Designing a nanobody against 3-phosphoglycerate kinase

The starting design is a nanobody whose three binding loops rest against strands and loops of its target, 3-phosphoglycerate kinase from Gammaproteobacteria.

Target sequence: MKKIITLLALLSPLAVQAFPFDVEKELNGTEINIQTLDLGDNTASVTLTNYGEVDTICRVRFRNGPEVPRVRQATLAAGETANLVVTFSSMVIRMRVNVDCKQNI

Starting nanobody: QWQLVESGGGLVQAGGSLRLSCTASGFTFSNFEMGWYRQTAGNEREWVAFIYTDGIAIYADSVKGRFTISRDNAKNTVYLQMNSLKPEDTAVYYCAADPVRSFSEDLYWGQGTPVTVSS

Here is the predicted structure of the unmutated complex.
């Protein structure tokens, strides 16, 4: 019976610190779930899911300090998911995200 | 109405120092990220230094180790300490305020303060 767990625990890779997200949202009555993920290499992901029953259009603005903001748009039918990905050229200390959604009528 | 008022620009010899100040009014200063930008004739405005609401500062490579950005939230003021100045630092320097919690916002800009570094 061998227990080698203690040596492997000491070899665990150092976790890379994910940059924090600050999300501001204005959903205007739409039912949108927003998830954020640090993908590494100054790359941010925002995943939008339309839980509602109405077609929705969303604009998402990504900000990394002084860099030019990146803007993405998604049209989401009921139950649809969109994954929006942006990469910045400078180190990301804090990712600021604005999400603005409204009915697509 | 918001306002950004810059001061401290002028003429200085290479190797010298200047301290720029920018005083803000008409918005909640502690909620804004602040930056210094500069522009030479015929070129786009370039970022120089940026400071987050919590005081973390970042710098363009061309000024690292020579320039220091700081903020005093009690005085609604952001500073740029410029040391070891070079003729290449000659530009109009602009203070900017970033309303990071609003989707629809451009940066708030000051009117600029000229800096001339003579050789």
């Amino acid at each position: 019976m061998k227990k080698i767990i203690t040596l492997l625990a000491l070899l665990s890779p150092l976790a890379v610190q994910a940059f924090p997200f600050d999300v501001e949202k204005e959903l205007n009555g739409t039912e949108i779930n927003i998830q954020t993920l640090d993908l590494g290499d100054n790359t941010a992901s925002v995943t939008l899911t339309n839980y509602g029953e109405v077609d929705t259009i969303c604009r998402v603005r990504f900000r990394n300090g002084p860099e030019v903001p990146r803007v993405r748009q998604a049209t989401l039918a009921a139950g649809e998911t969109a994954n929006l990905v942006v990469t910045f050229s400078s180190m990301v200390i804090r990712m600021r995200v604005n999400v603005d959604c409204k009915q697509n009528i | 109405q918001w306002q950004l008022v810059e001061s401290g620009g002028g003429l200085v010899q290479a190797g010298g120092s200047l301290r720029l100040s920018c005083t803000a009014s008409g918005f909640t200063f502690s909620n804004f990220e602040m930056g210094w930008y500069r522009q030479t004739a015929g070129n786009e405005r370039e970022w120089v230094a940026f400071i987050y609401t919590d005081g973390i500062a970042i710098y363009a490579d061309s000024v690292k180790g020579r320039f220091t950005i700081s903020r005093d939230n009690a005085k609604n003021t952001v500073y740029l300490q410029m040391n070891s100045l070079k003729p290449e630092d000659t530009a109009v320097y602009y203070c900017a305020a970033d309303p990071v919690r609003s989707f629809s916002e451009d940066l708030y800009w000051g009117q600029g303060t000229p800096v001339t570094v003579s050789s």

Every structure and binding outcome here is computed, not measured. Numbering runs sequentially along each chain, without an antibody scheme.

The binder's E33 (CDR1), D54 (CDR2) and D98 (CDR3) form salt bridges with target R96, R94 and R63, respectively, while its R101 pairs with target E24. Binder W47, F50 and I58 gather around target P66.

1. Problem: Are P99K and S102T together a gain-of-affinity change? Solution: No, predicted affinity is about the same. Both original CDR3 residues only graze the target. Neither new side chain can be placed reliably, so contacts offer no explanation. The starting design remains the current lead.

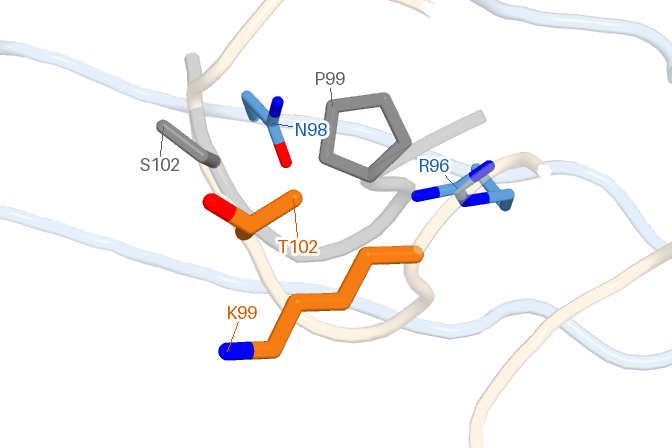
P99K and S102T, with old side chains gray, new ones orange, and target R96 and N98 blue. Throughout, dashed lines are the polar contacts of just the one model drawn; some don't hold up in repeat predictions, and the text doesn't count them.

2. Problem: Would E33D disrupt binding? Solution: No, it enhances predicted binding. The shorter CDR1 acid keeps its salt bridge and packing with target R96, although CDR2 loses contacts with target I93 and P66. The contacts do not explain the gain. D33 is carried forward.

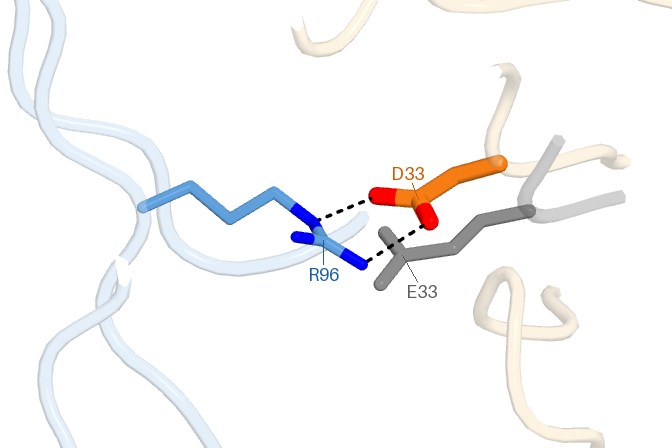
E33D beside target R96.

3. Problem: T53I, good idea or bad idea? Solution: Bad idea; predicted binding drops. In CDR2, threonine hydrogen-bonds to target R96, which isoleucine, lacking a hydroxyl, merely brushes. Restored contact between binder I58 and target P66 apparently cannot compensate.

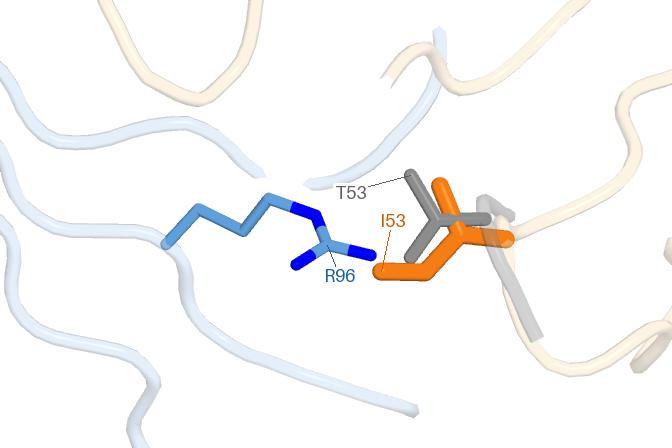
T53I beside target R96.

4. Problem: Should F32Y be considered a gain-of-binding variant? Solution: No, its predicted effect is neutral. Neither ring at this CDR1 position touches the target consistently, so the added hydroxyl probably has little to offer. The binder keeps F32.

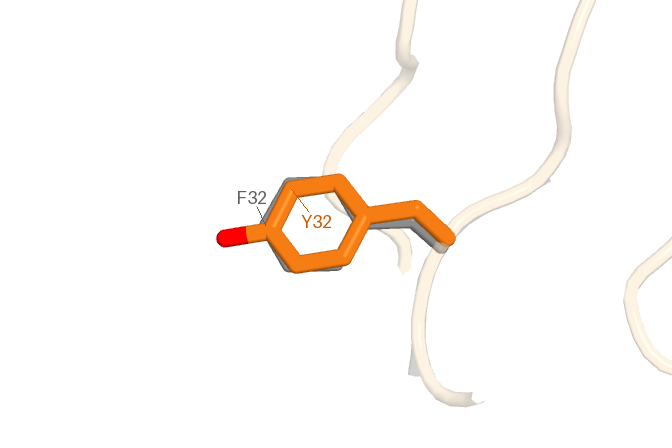
F32Y, with no target residue near enough to draw.

5. Problem: F50V would impair recognition of the target. True? Solution: True, recognition is predicted to suffer. This CDR2 phenylalanine covers target G65 and P66, whereas valine reaches only the proline. The smaller side chain seems to cover too little of that loop.

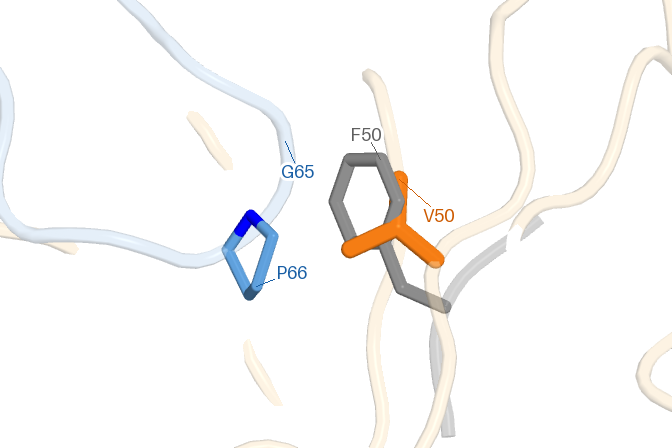
F50V beside target G65 and P66.

6. Problem: Is D98W a gain-of-affinity replacement? Solution: Yes, predicted affinity improves. CDR3 trades a salt bridge with target R63 for packing against both R63 and P66, plausibly because a broad aromatic ring suits arginine and proline surfaces. Binder Y52 also gains hydrogen bonds to the target backbone at G65 and R94, and contact with target R96. W98 joins the current lead.

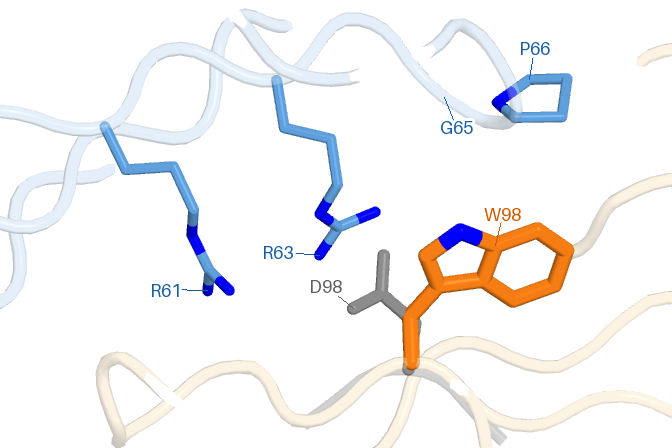
D98W among target R61, R63, G65 and P66.

7. Problem: Would T53I disrupt binding with the binder's W98 in place? Solution: Yes, predicted binding weakens. The hydrogen bond to target R96 disappears again, along with binder Y52's bonds to the target backbone. New packing against target P69 and E26 seems insufficient to repay these losses.

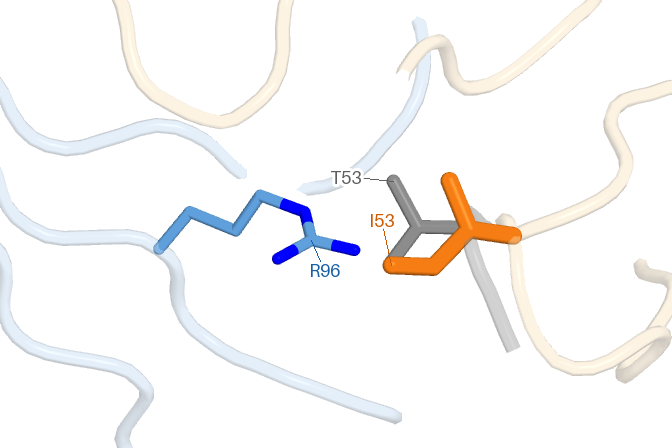
T53I next to target R96.

8. Problem: Is T53E a good or bad idea for binding? Solution: Bad; modelled binding falls. Glutamate exchanges threonine's hydrogen bond for salt bridges with target R94 and R96, but sits near the negatively charged target D22. Repulsion, plus disturbed contacts at binder D33 and Y52, may outweigh the new pairings.

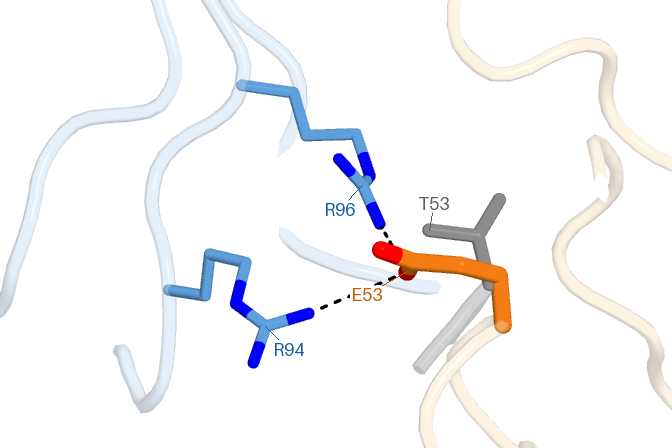
T53E beside target R94 and R96.

9. Problem: Does F50I count as a gain-of-binding variant? Solution: No, it loses predicted binding heavily. Isoleucine still touches target G65 and P66, but binder W98 loses that proline, and binder Y52 loses its bond to target R94's backbone. The flat phenyl ring may support its neighbours better than a branched chain does.

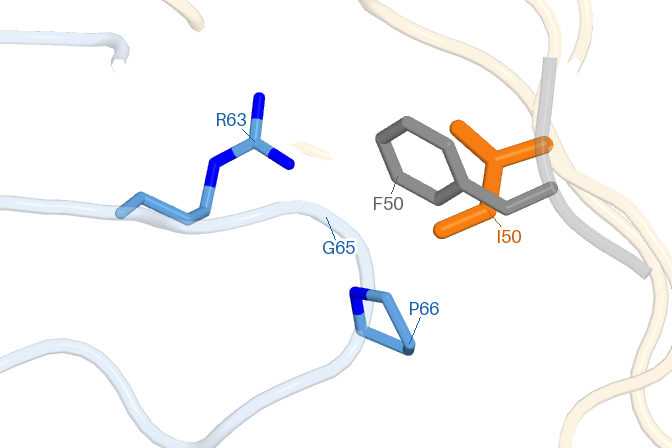
F50I near target R63, G65 and P66.

10. Problem: R101Y would impair recognition. True? Solution: Not true; predicted recognition stays steady. This CDR3 position swaps a salt bridge with target E24 for packing against it, apparently an even exchange. The current lead keeps R101.

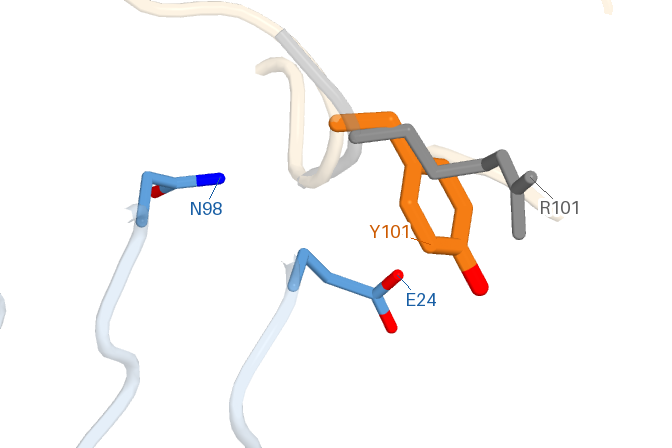
R101Y near target E24 and N98.

11. Problem: Does W98Q bring a gain of affinity? Solution: No, it reduces predicted affinity. Glutamine still lies against target R63 and hydrogen-bonds to it and to the target's G65 backbone, but gives up target P66. Broad aromatic packing seems worth more here than polar bonds.

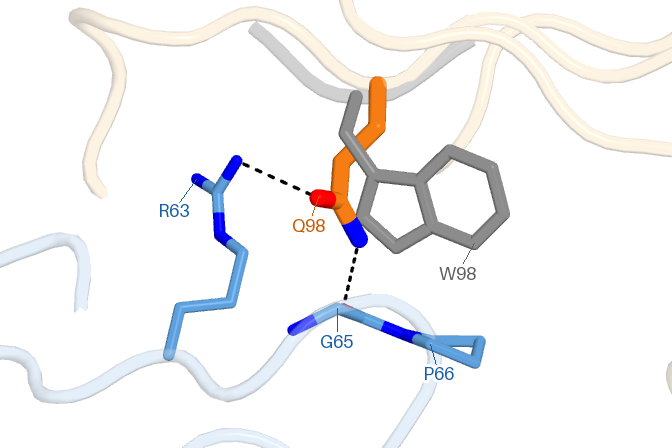
W98Q beside target R63, G65 and P66.

12. Problem: Would F103M disrupt binding? Solution: No, binding is predicted to strengthen. This CDR3 phenylalanine lies across target R59, V60, R61, V71, N98 and D100, and methionine keeps all but the valines. A flexible chain may settle more comfortably on the strands, though contacts alone do not show why. M103 is carried forward.

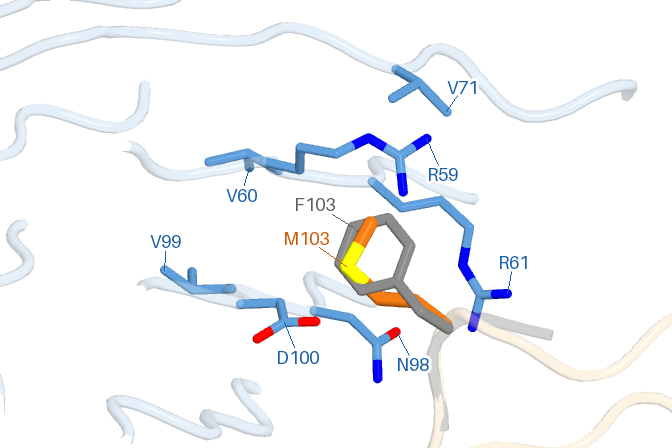
F103M among target R59, V60, R61, V71, N98 and D100.

13. Problem: How about I56Y, good idea or bad? Solution: Bad idea; expected binding drops. In CDR2, isoleucine skims target I93 and R94, while tyrosine rests against I93. Other contacts form too, but binder D33 and Y52 stop packing against target R96, and Y52 loses its bond to target G65, which may cost more.

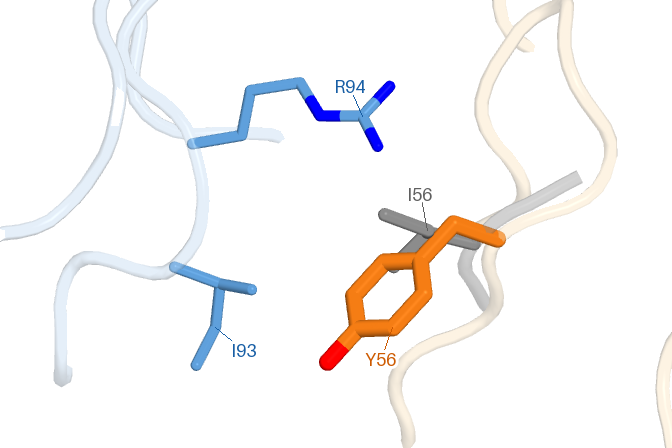
I56Y beside target I93 and R94.

14. Problem: Should T53W be considered a gain-of-binding variant? Solution: No, predicted binding falls sharply. Tryptophan presses against target D22, R94 and R96, but threonine's hydrogen bond is gone, as are binder Y52's bonds to the target backbone. The bulky ring probably crowds this polar patch.

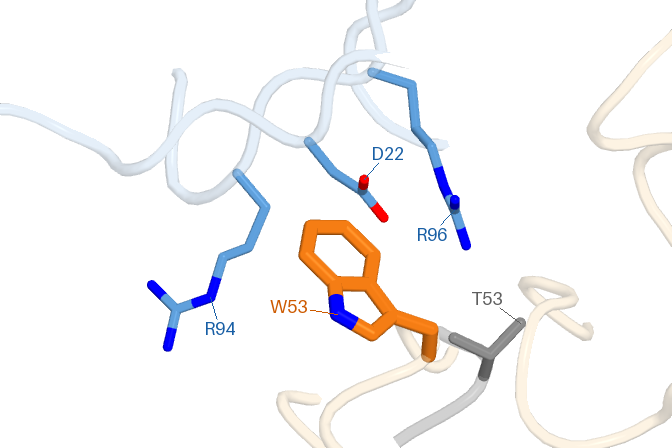
T53W among target D22, R94 and R96.

15. Problem: M103L would impair recognition. True? Solution: True, modelled recognition is impaired. Leucine keeps target N98 and D100 but loses R59 and R61, and binder R101's salt bridge with target E24 breaks. The branched chain seems to lack methionine's reach.

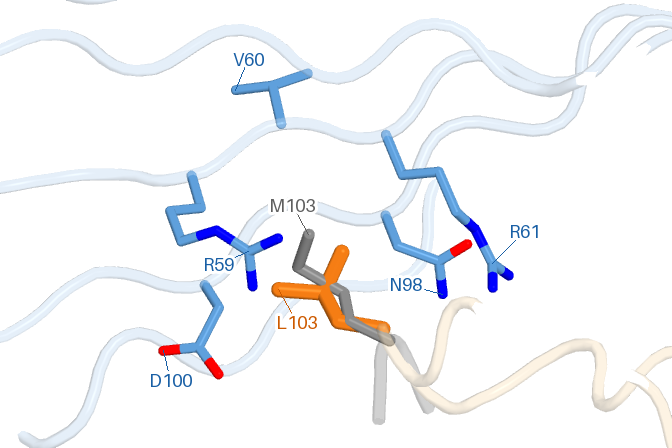
M103L among target R59, V60, R61, N98 and D100.

16. Problem: Is D33Y a gain-of-affinity replacement? Solution: No, predicted affinity is far lower. Aspartate here forms salt bridges with target R63 and R96, which neutral tyrosine cannot do. Lost charge pairing is a likely cause, but tyrosine's placement is too uncertain to confirm it.

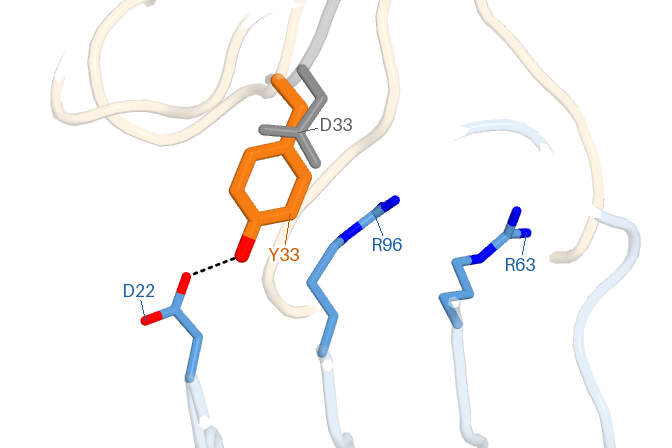
D33Y near target D22, R63 and R96.

17. Problem: Would Y52F with R101K disrupt binding? Solution: No, the pair enhances predicted binding. In CDR2, phenylalanine gives up tyrosine's hydrogen bonds and shifts from target R94 and R96 to I93 and R94. Lysine keeps the salt bridge with target E24 and adds packing. Binder Y37 and P99 gain hydrogen bonds to target P66 and R61, respectively. Neither replacement can be credited alone, and both join the current lead.

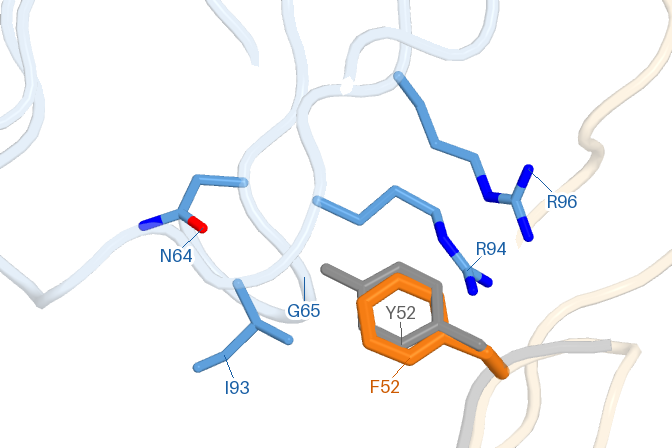
Y52F among target N64, G65, I93, R94 and R96.

18. Problem: F52Y with M103N, good idea or bad idea? Solution: Bad idea; computed binding drops. Tyrosine regains its bond to target R94's backbone but leaves target I93. Asparagine hydrogen-bonds to target R61 but loses methionine's packing on target R59, V60 and R61. Reduced packing may be responsible, through either replacement or both.

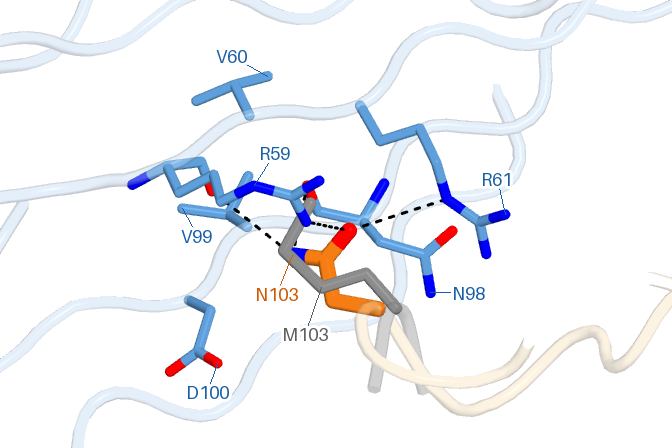
M103N among target R59, V60, R61, N98 and D100.

19. Problem: Do D54Q and K101I make a gain-of-binding variant? Solution: No, the predicted loss is large. Glutamine in CDR2 trades a salt bridge with target R94 for hydrogen bonds to target D22 and R96. Isoleucine touches target E24 without pairing with its charge. Losing both bridges plausibly explains the fall, though their shares cannot be separated.

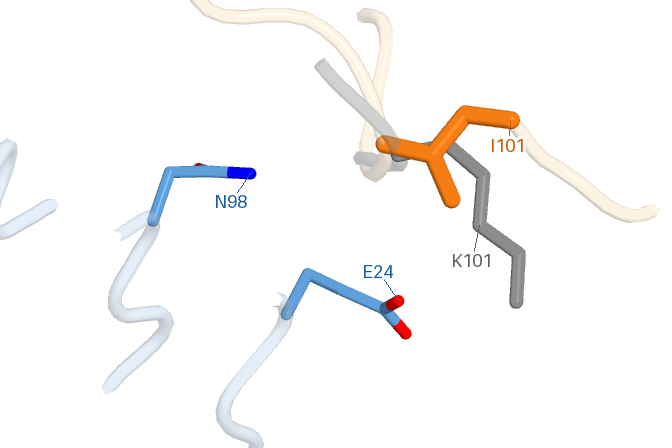
K101I near target E24 and N98.

The best design overall comes from trial 17. It carries E33D, Y52F, D98W, R101K and F103M, has a confidently modelled interface, and is predicted to bind far better than the start.

Final nanobody: QWQLVESGGGLVQAGGSLRLSCTASGFTFSNFDMGWYRQTAGNEREWVAFIFTDGIAIYADSVKGRFTISRDNAKNTVYLQMNSLKPEDTAVYYCAAWPVKSMSEDLYWGQGTPVTVSS

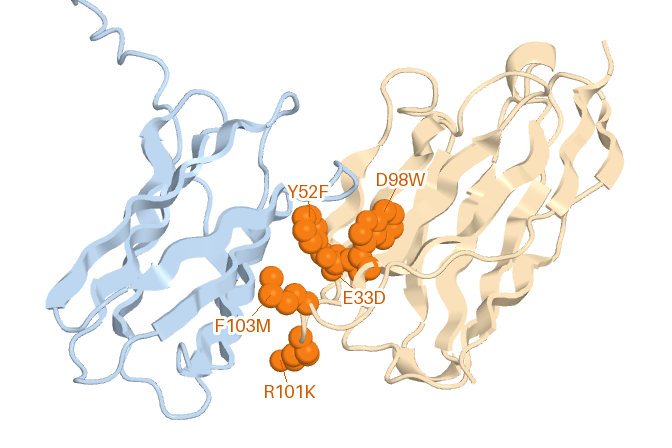
The final complex, with the target pale blue, the binder pale orange, and side chains changed from the start as orange spheres.

What does this target want from a binder? Facing its R63, R94 and R96, the predictions favor compact polar side chains: the binder's D33, T53 and probably D54. Around target P66 they favor aromatic rings, the binder's F50 and W98. Across the strands they favor long, flexible methionine at binder position 103. Binder F52 and K101 are favored as a pair, although a positive charge facing target E24 does not appear essential.

The predictions argue against tyrosine at binder positions 33 and 56, branched aliphatic chains at 50 and 103, and hydrophobic, bulky or acidic replacements at 53. They also disfavor removing the charges at 54 and 101 together. Extra contacts alone do not ensure better predicted binding, so each must be weighed against what its neighbours lose.